The site on this target, an outer membrane lipoprotein with a BamD-like domain from an unclassified member of the Acidobacteriota, posed a mixed chemical problem. A binder had to cover a largely helical, phenylalanine-rich surface while accommodating the arginines, glutamines and glutamate around it. All structures and binding effects described here are model predictions, and experiments might show otherwise.

Target sequence: MKREYQTARRILSAGLLGVVLIPLPWSCQRRPSAPVAPPPPNYFEMGERAFESGDYGQAIEAYNTYLRATPLGPNADRALFRLALAHAFPESPARDAARATELLEQLIRQYPNSLFRSPAEFFIRQQSELARQQTELSQQQGEVEMLRADLGQREARIQEINQELDRIRQVELQRLRADLTRREERIRQLTEELEKLKAELEQLKQIDLQRRPATPPR

Starting 65-residue minibinder: MSRYGSAELIEVALVQAKQIADEIRDPDNPIVSVTAERRGDEIVLRFYDADGDEVRRLTLPEEPR

Predicted complex (target, then binder):
Amino acid sequence: MKREYQTARRILSAGLLGVVLIPLPWSCQRRPSAPVAPPPPNYFEMGERAFESGDYGQAIEAYNTYLRATPLGPNADRALFRLALAHAFPESPARDAARATELLEQLIRQYPNSLFRSPAEFFIRQQSELARQQTELSQQQGEVEMLRADLGQREARIQEINQELDRIRQVELQRLRADLTRREERIRQLTEELEKLKAELEQLKQIDLQRRPATPPR
Amino acid sequence: MSRYGSAELIEVALVQAKQIADEIRDPDNPIVSVTAERRGDEIVLRFYDADGDEVRRLTLPEEPR
């Protein structure tokens, strides 16, 4: 953070020097006899730009190239740190969280006093906790699946019991209806017999009243 | 009031928030952005849907207990 402010302010000073310069014969006398070769690429800066733009594939290549060329350079701990994160992001084309963890474990071993040690330890701890939570979730999901299957079996058994109970009830209703029908027929038969006997008794009364004979004399 | 590795801790927390968002994957209400913020000794992760509404929040301790 402190270095960003210093770098930005010095660039603005260079623009004012060009205002006063008159073309002098000095430039004609001091032409280089051959062009100067361009400086080699700054792979660390390439990695930083790629990382900050989200191009994690390019960042990985640049940081690896830098670390091979300058393994104990002044930015090696930062390069190792961001190389690890570039492997950890889900959108990384070389996504590999295990590789990220290995790199951060390496950072802690090789740079125990680095500013990046605490964030690296945080990453490793949170990755362990995430893995533990995933295992617990998978176990809980398996338990839920088993309980759902058991519930389905219990519900099917209840349905079978209800169907059997309904079958028993229908059989008993049929038996009761048949018995009721038999009793009703018997009552009808007895009622007919009673009416027949009442009619016969009434006929006997009429015959008895008509048979009171008068006796003839002599 | 800067602490060693504070900006880098937020970078790590943001990676973890994106890992969590990637695992959640709700096709009916996808998480499209995440933020990580340090509050005291805790880091707060917020997860937002496409409408900009916060749909989930996690609070992580910075140090183990």
């Amino acid at each position: 953070m402190k270095r960003e402010y210093q770098t930005a302010r010095r660039i603005l000073s260079a623009g004012l020097l060009g205002v006063v310069l008159i073309p002098l014969p000095w430039s004609c006398q001091r032409r280089p006899s051959a062009p100067v070769a361009p400086p080699p690429p700054n792979y660390f800066e390439m990695g930083e730009r790629a990382f900050e733009s989200g191009d994690y594939g390019q960042a990985i290549e640049a940081y690896n190239t830098y670390l091979r060329a300058t393994p104990l350079g002044p930015n090696a701990d930062r390069a190792l740190f961001r190389l690890a994160l570039a492997h950890a992001f889900p959108e990384s084309p070389a996504r590999d969280a295990a590789r990220a963890t290995e790199l951060l474990e390496q950072l802690i071993r090789q740079y125990p006093n680095s500013l990046f040690r605490s964030p690296a330890e945080f990453f490793i701890r949170q990755q362990s906790e995430l893995a533990r939570q995933q295992t617990e979730l998978s176990q809980q999901q398996g338990e839920v699946e088993m309980l759902r299957a058991d519930l389905g079996q219990r519900e099917a058994r209840i349905q079978e019991i209800n169907q059997e109970l309904d079958r028993i009830r229908q059989v008993e209703l049929q038996r009761l209806r048949a018995d009721l029908t038999r009793r009703e027929e018997r009552i009808r038969q007895l009622t007919e017999e009673l009416e027949k006997l009442k009619a016969e008794l009434e006929q006997l009364k009429q015959i008895d009243l008509q048979r009171r004979p008068a006796t003839p004399p002599r | 009031m800067s602490r060693y590795g504070s900006a880098e801790l937020i970078e790590v927390a943001l990676v973890q928030a994106k890992q969590i968002a990637d695992e959640i994957r709700d096709p009916d209400n996808p998480i499209v952005s995440v933020t990580a913020e340090r509050r005291g000794d805790e880091i707060v992760l917020r997860f937002y849907d496409a409408d900009g509404d916060e749909v989930r929040r996690l609070t992580l301790p910075e140090e183990p207990r």

The binder's first helix lay across the site, with V12 and V15 on the hydrophobic surface and E8, E11, K18 and D22 paired with target R78, R82, E91 and R95, respectively. A script chose the substitutions, all in the binder, and each variant was built from and compared with the running best, initially the starting design.

## Variant 1: E11R and I43V

The E11R/I43V variant showed much poorer predicted binding and was discarded. In the first helix, E11 had formed a salt bridge with target R82, while I43, in the second strand, had rested against target F122. The variant could not be placed reliably, so its contacts were unknown. An arginine facing R82 would replace attraction with repulsion, although the smaller valine may also have contributed.

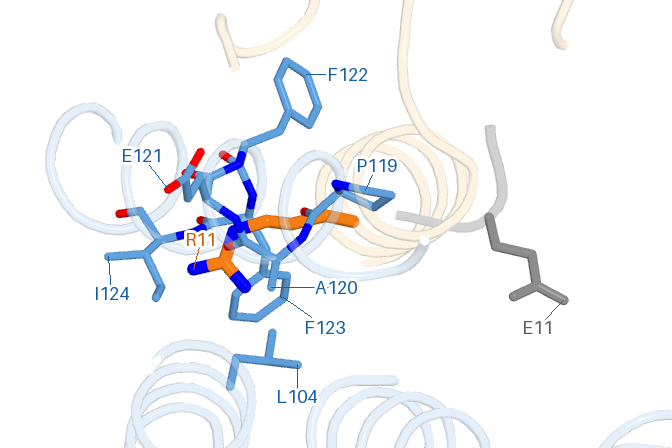
E11R overlaid on the earlier pose near target P119, F122 and F123, with the old side chain gray, the new one orange and target residues blue. The close-ups each come from a single predicted structure, whose polar contacts are dashed; the text follows the consensus of the predictions, so the two can differ.

## Variant 2: E11R and V12Q

Compared with the running best, E11R with V12Q produced far looser predicted binding, again without a dependable pose. V12 had sat in the middle of the hydrophobic surface, against target F81, L85, P119, F122 and F123. Glutamine would bring a polar amide among groups ill suited to hydrogen bond with it. Because the charge reversal was also present, the cost of V12Q alone remained unknown.

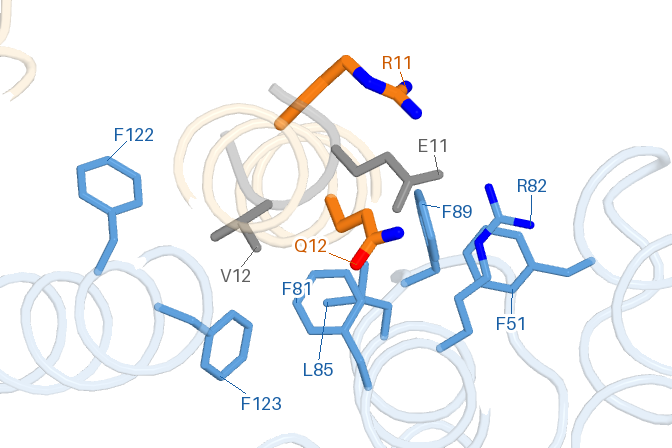
V12Q and E11R overlaid on the earlier pose, with target F81, R82, L85, F122 and F123.

## Variant 3: E8A and A13L

The predicted consequence of E8A and A13L, both in the first helix, was a loss in complex formation. A8 still touched target F81, F116 and P119 but could not retain the salt bridge to R78. L13 settled against target F122, which alanine had only grazed, and binder L14 gained contact with target F89. These additions apparently did not offset the shorter side chain at position 8 or other costs of the pair.

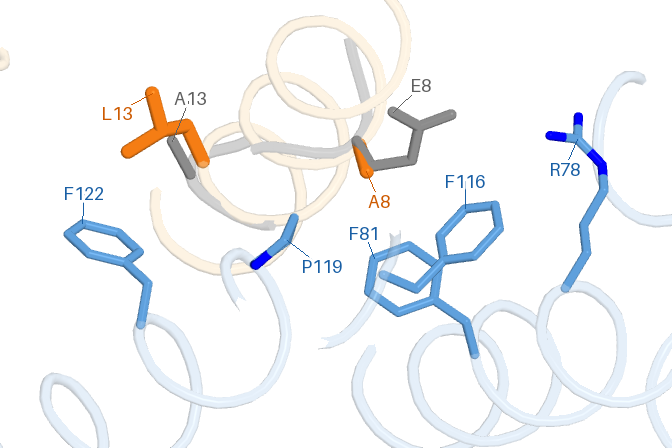
E8A and A13L with target R78, F81, F116, P119 and F122.

## Variant 4: I43R and P61A

With I43R and P61A in place, the binder was predicted to bind much worse. I43 had contacted target F122, and P61, in the third strand, had brushed F122, R125 and Q126. No trustworthy pose emerged. A long, charged arginine may have fitted poorly in the isoleucine's place, and removing proline may have loosened the backbone.

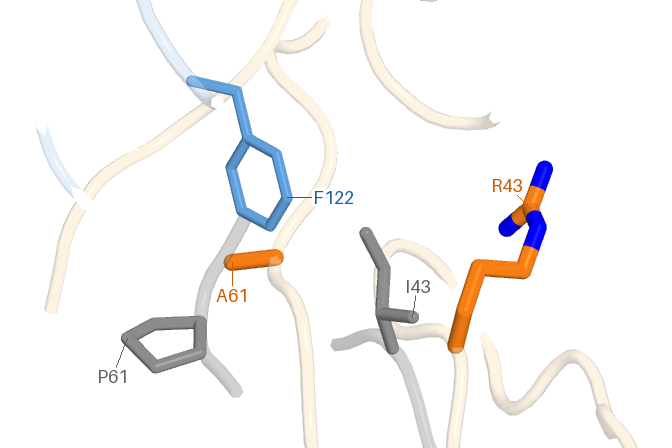
P61A and I43R overlaid on the earlier pose, with target F122.

## Variant 5: D22Y and P64V

Carrying D22Y and P64V, the binder was predicted to be weaker than the running best. Y22, late in the first helix, kept the contact with target P90 but lost the aspartate's salt bridge to R95. In the C-terminal loop, P64 had lain against target R125, whereas V64 made no lasting contact. Either loss could have accounted for the decline.

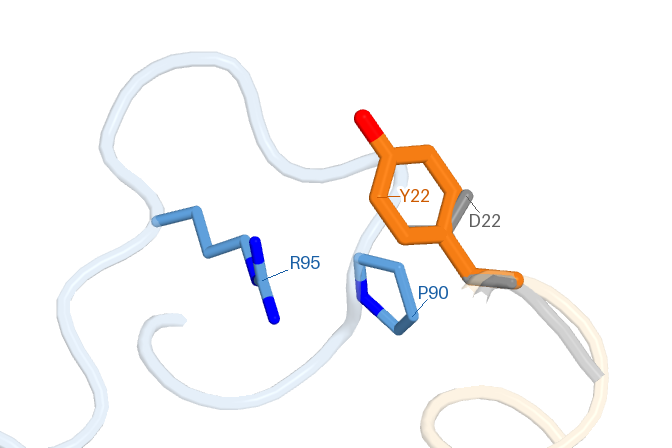
D22Y with target P90 and R95.

## Variant 6: G5A and I43R

Relative to the running best, G5A with I43R seemed to strongly disfavor the modelled complex, leaving its geometry uncertain. G5, in the loop before the first helix, had only skimmed target L115 and P119. The recurrence of I43R in a large loss suggested that arginine was poorly tolerated beside target F122 or within the binder's fold, though it was never tested alone.

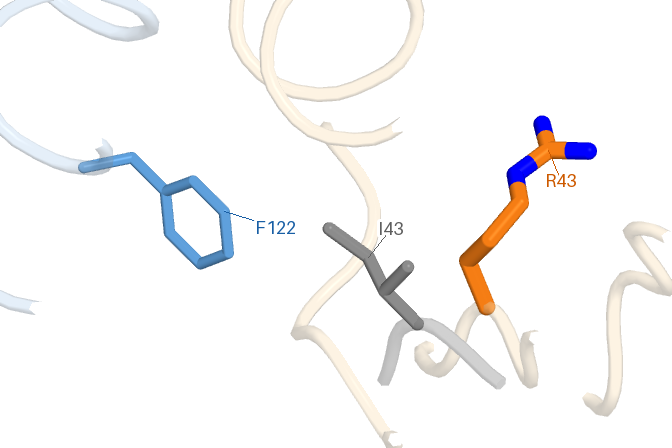
I43R overlaid on the earlier pose, with target F122.

## Variant 7: A13F and D22W

The A13F/D22W variant showed much poorer predicted binding and had no reliable pose. Tryptophan, like tyrosine before it, removed the carboxylate that paired with target R95. Phenylalanine added a large ring where A13 had lightly touched target F122. Crowding and the lost charge pair were both plausible causes.

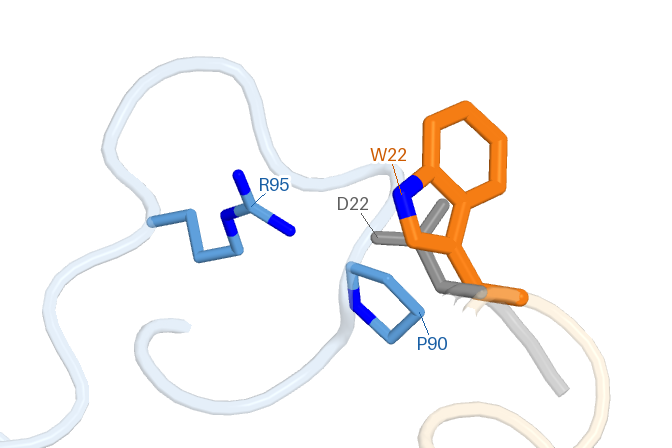
D22W with target P90 and R95.

## Variant 8: E8L, E11D, D22Y and E23F

Against the running best, E8L, E11D, D22Y and E23F together produced looser predicted binding. L8 lay against target L115, F116 and P119, giving up R78 and F81. D11 kept its charge but lost the bridge to target R82, probably because aspartate was too short. Y22 again touched target P90 without pairing with R95, and F23 replaced a hydrogen bond to target Q134 with packing. The added hydrophobic bulk apparently did not compensate for the combined polar losses.

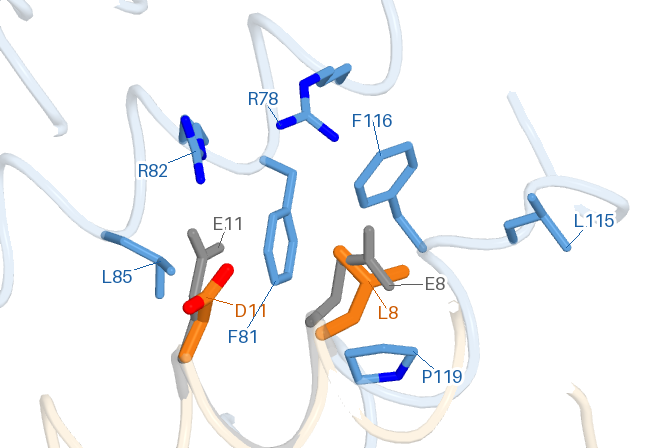
E8L and E11D with target R78, F81, R82, L115, F116 and P119.

## Variant 9: E8M, E11L, Q16N and P64D

For E8M, E11L, Q16N and P64D, the computed result was a large loss in complex formation, and the binder's placement was unresolved. Methionine and leucine removed the acids that had faced target R78 and R82. Q16N shortened a helix side chain that had contacted target Q126, and P64D replaced the ring beside target R125. Every variant so far that altered E11 had fared worse, consistent with a need for both its charge and its reach.

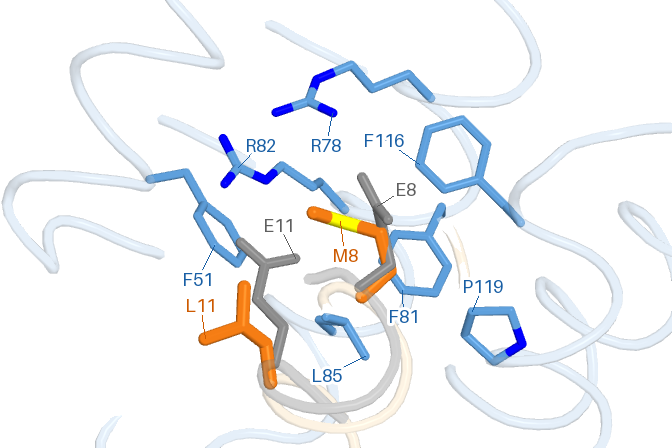
E11L and E8M overlaid on the earlier pose, with target R78, F81, R82, F116 and P119.

## Variant 10: E23I and E62L

With E23I and E62L, the binder was predicted to bind the target better, and both substitutions were carried into the new running best. At the end of the first helix, I23 exchanged the hydrogen bond to target Q134 for contact with L130. In the C-terminal loop, L62 reached target F122 and kept the hydrogen bond to R125, which used the binder's backbone and so did not require glutamate.

Both nonpolar side chains thus found nonpolar partners, a likely source of the gain. Binder E8 lost its bridge to target R78 and I43 left F122, so neither contact appeared essential in this background.

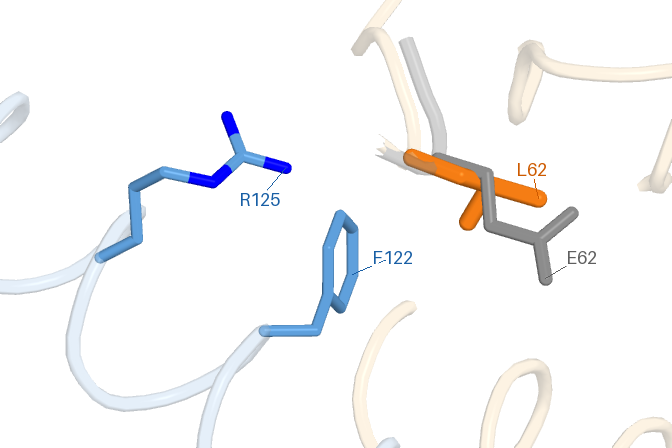
E62L with target F122 and R125.

## Variant 11: Y4R, K18L, L62V and E63P

Carrying Y4R, K18L, L62V and E63P, the binder was expected to be far weaker than the running best, and no credible pose was obtained. K18, in the first helix, had rested on target F89 and P90 while pairing with E91, and leucine could supply only the nonpolar part of that arrangement. Valine might not reach target F122 as L62 had, and the adjacent proline could distort the backbone bonded to R125. Y4R also removed the ring beside target L115. The individual effects could not be separated.

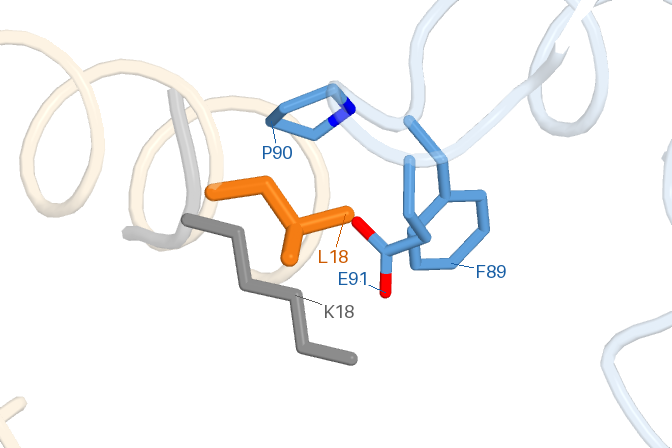
K18L overlaid on the earlier pose, with target F89, P90 and E91.

## Variant 12: S6D, L14I, D22E and R65Q

Relative to the running best, S6D, L14I, D22E and R65Q seemed to favor the modelled complex, and all were retained in the new running best. E22 preserved the bridge to target R95 but no longer contacted P90. I14, in the same helix, grazed target F89, and binder Y4 lost its contact with target L115. Positions 6 and 65 had no persistent target partner before or after.

The contacts did not readily explain the gain. Glutamate favors helices more than aspartate does, and an acid near a helix's N-terminus can stabilize it, so the benefit may have arisen within the binder.

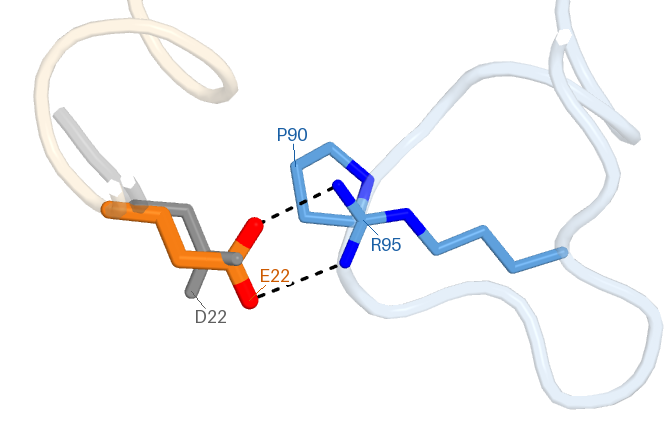
D22E with target P90 and R95.

## Variant 13: V15A and K18E

The V15A/K18E variant showed much poorer predicted binding and could not be positioned with confidence. V15 had fitted against target L85, A88 and F89, and alanine would cover less of that surface. K18E placed an acid opposite target E91, where lysine had formed a salt bridge. Reduced packing and charge repulsion could each have contributed.

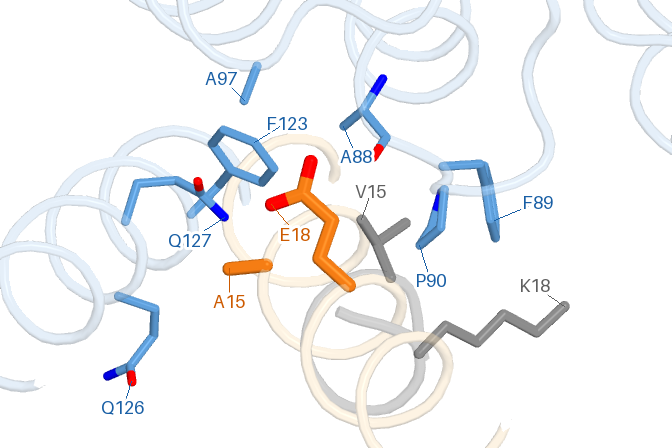
V15A and K18E overlaid on the earlier pose, with target A88, F89, P90 and F123.

## Variant 14: E8I, Q16N, P61T and E63Y

Compared with the running best, E8I, Q16N, P61T and E63Y produced roughly equivalent predicted binding and were not retained. I8 contacted target F81, F116 and P119 just as E8 had, suggesting that packing mattered more than charge here once the R78 bridge was gone. The shorter N16 only brushed target Q126 and Q127. T61 gained a backbone hydrogen bond to target R125, which Y63, like E63, touched only lightly. Binder Y4 regained target L115 and hydrogen bonded to R78. Small gains and losses may have cancelled.

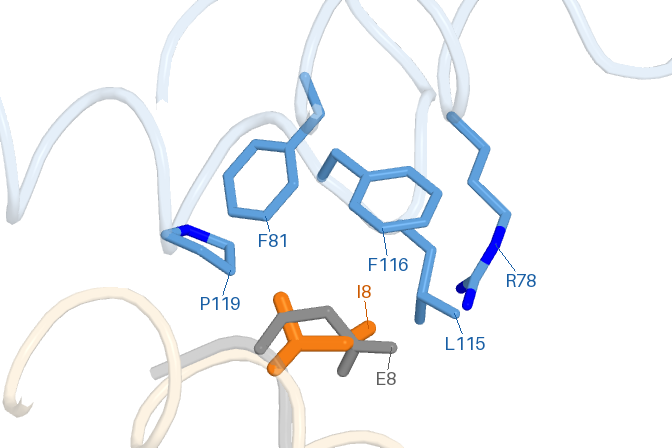
E8I with target R78, F81, L115, F116 and P119.

## Variant 15: A7P and E42D

A7P and E42D made essentially no difference to predicted complex formation and were not carried forward. Neither position 7, in the first helix, nor position 42, in the second strand, engaged the target before or after. Proline was probably tolerated because it fell in the helix's first turn, where no backbone NH is needed for helical hydrogen bonding.

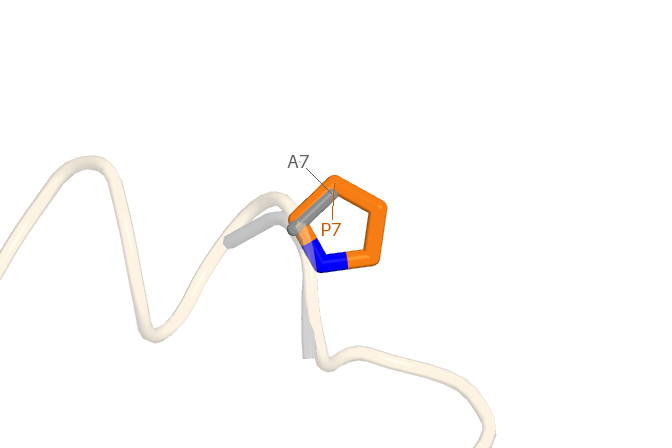
A7P, with no target residue close enough to be drawn.

## Variant 16: K18N, Q19R, E22D and I31P

With K18N, Q19R, E22D and I31P, the binder was predicted to bind far worse, and its pose was indeterminate. Asparagine removed the charge paired with target E91. Q19, in the first helix, had contacted target P90 and L130 and hydrogen bonded to Q127, a fit that the larger arginine might disrupt. E22D restored a residue that had already bridged to target R95, making it a less likely main cause. I31P lay in a loop without regular target contact but could have affected the fold.

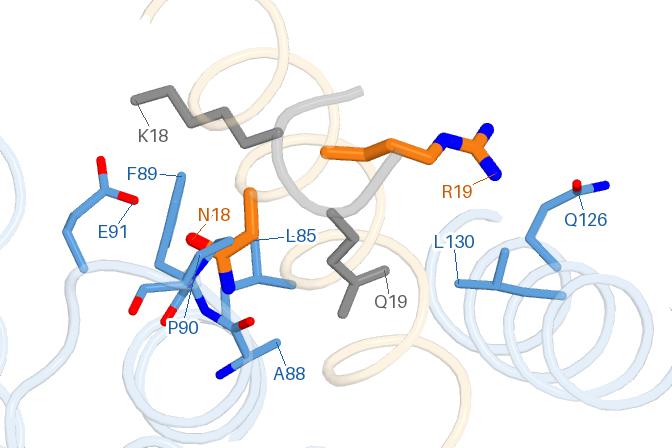
Q19R and K18N overlaid on the earlier pose, with target F89, P90, E91, Q126 and L130.

## Final design and requirements of the site

Variant 12 was the best design overall, carrying S6D, L14I, D22E, E23I, E62L and R65Q. Its predicted binding was far better than that of the starting design, and its interface was modelled with confidence.

Final sequence: MSRYGDAELIEVAIVQAKQIAEIIRDPDNPIVSVTAERRGDEIVLRFYDADGDEVRRLTLPLEPQ

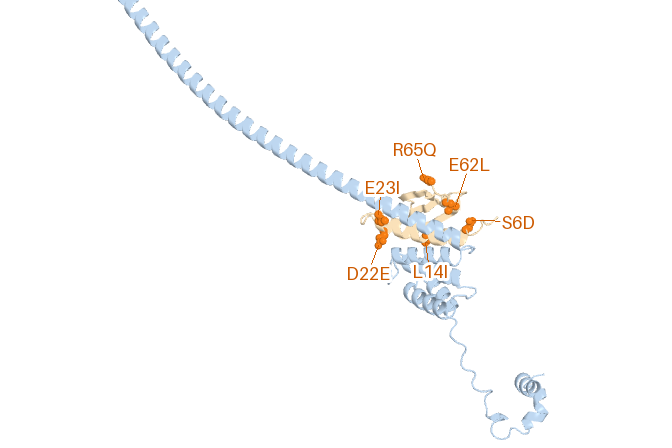
The final complex, with the target pale blue, the binder pale orange and side chains that differ from the start as orange spheres.

The predictions favored a helix with a nonpolar center, in which binder L9, V12 and V15 covered the target surface formed by F81, L85, A88, F89, P119, F122 and F123. Position 8 appeared to need packing against target F81, F116 and P119, which glutamate or isoleucine supplied. Around this center, the preferred designs kept glutamate at position 11 for target R82, lysine at 18 for E91, glutamine at 19 for Q127 and an acid at 22 for R95. At the margins, the predictions favored aliphatic side chains, with binder I23 against target L130 and L60 and L62 against F122, while the backbone of L62 and the ring of P64 engaged R125.

The predictions argued against altering E11 or K18, making V12 polar, shrinking V15, enlarging A13, and placing an aromatic ring at position 22 or arginine at 43. Every substitution was tested alongside others, so these preferences remain inferences from combined effects.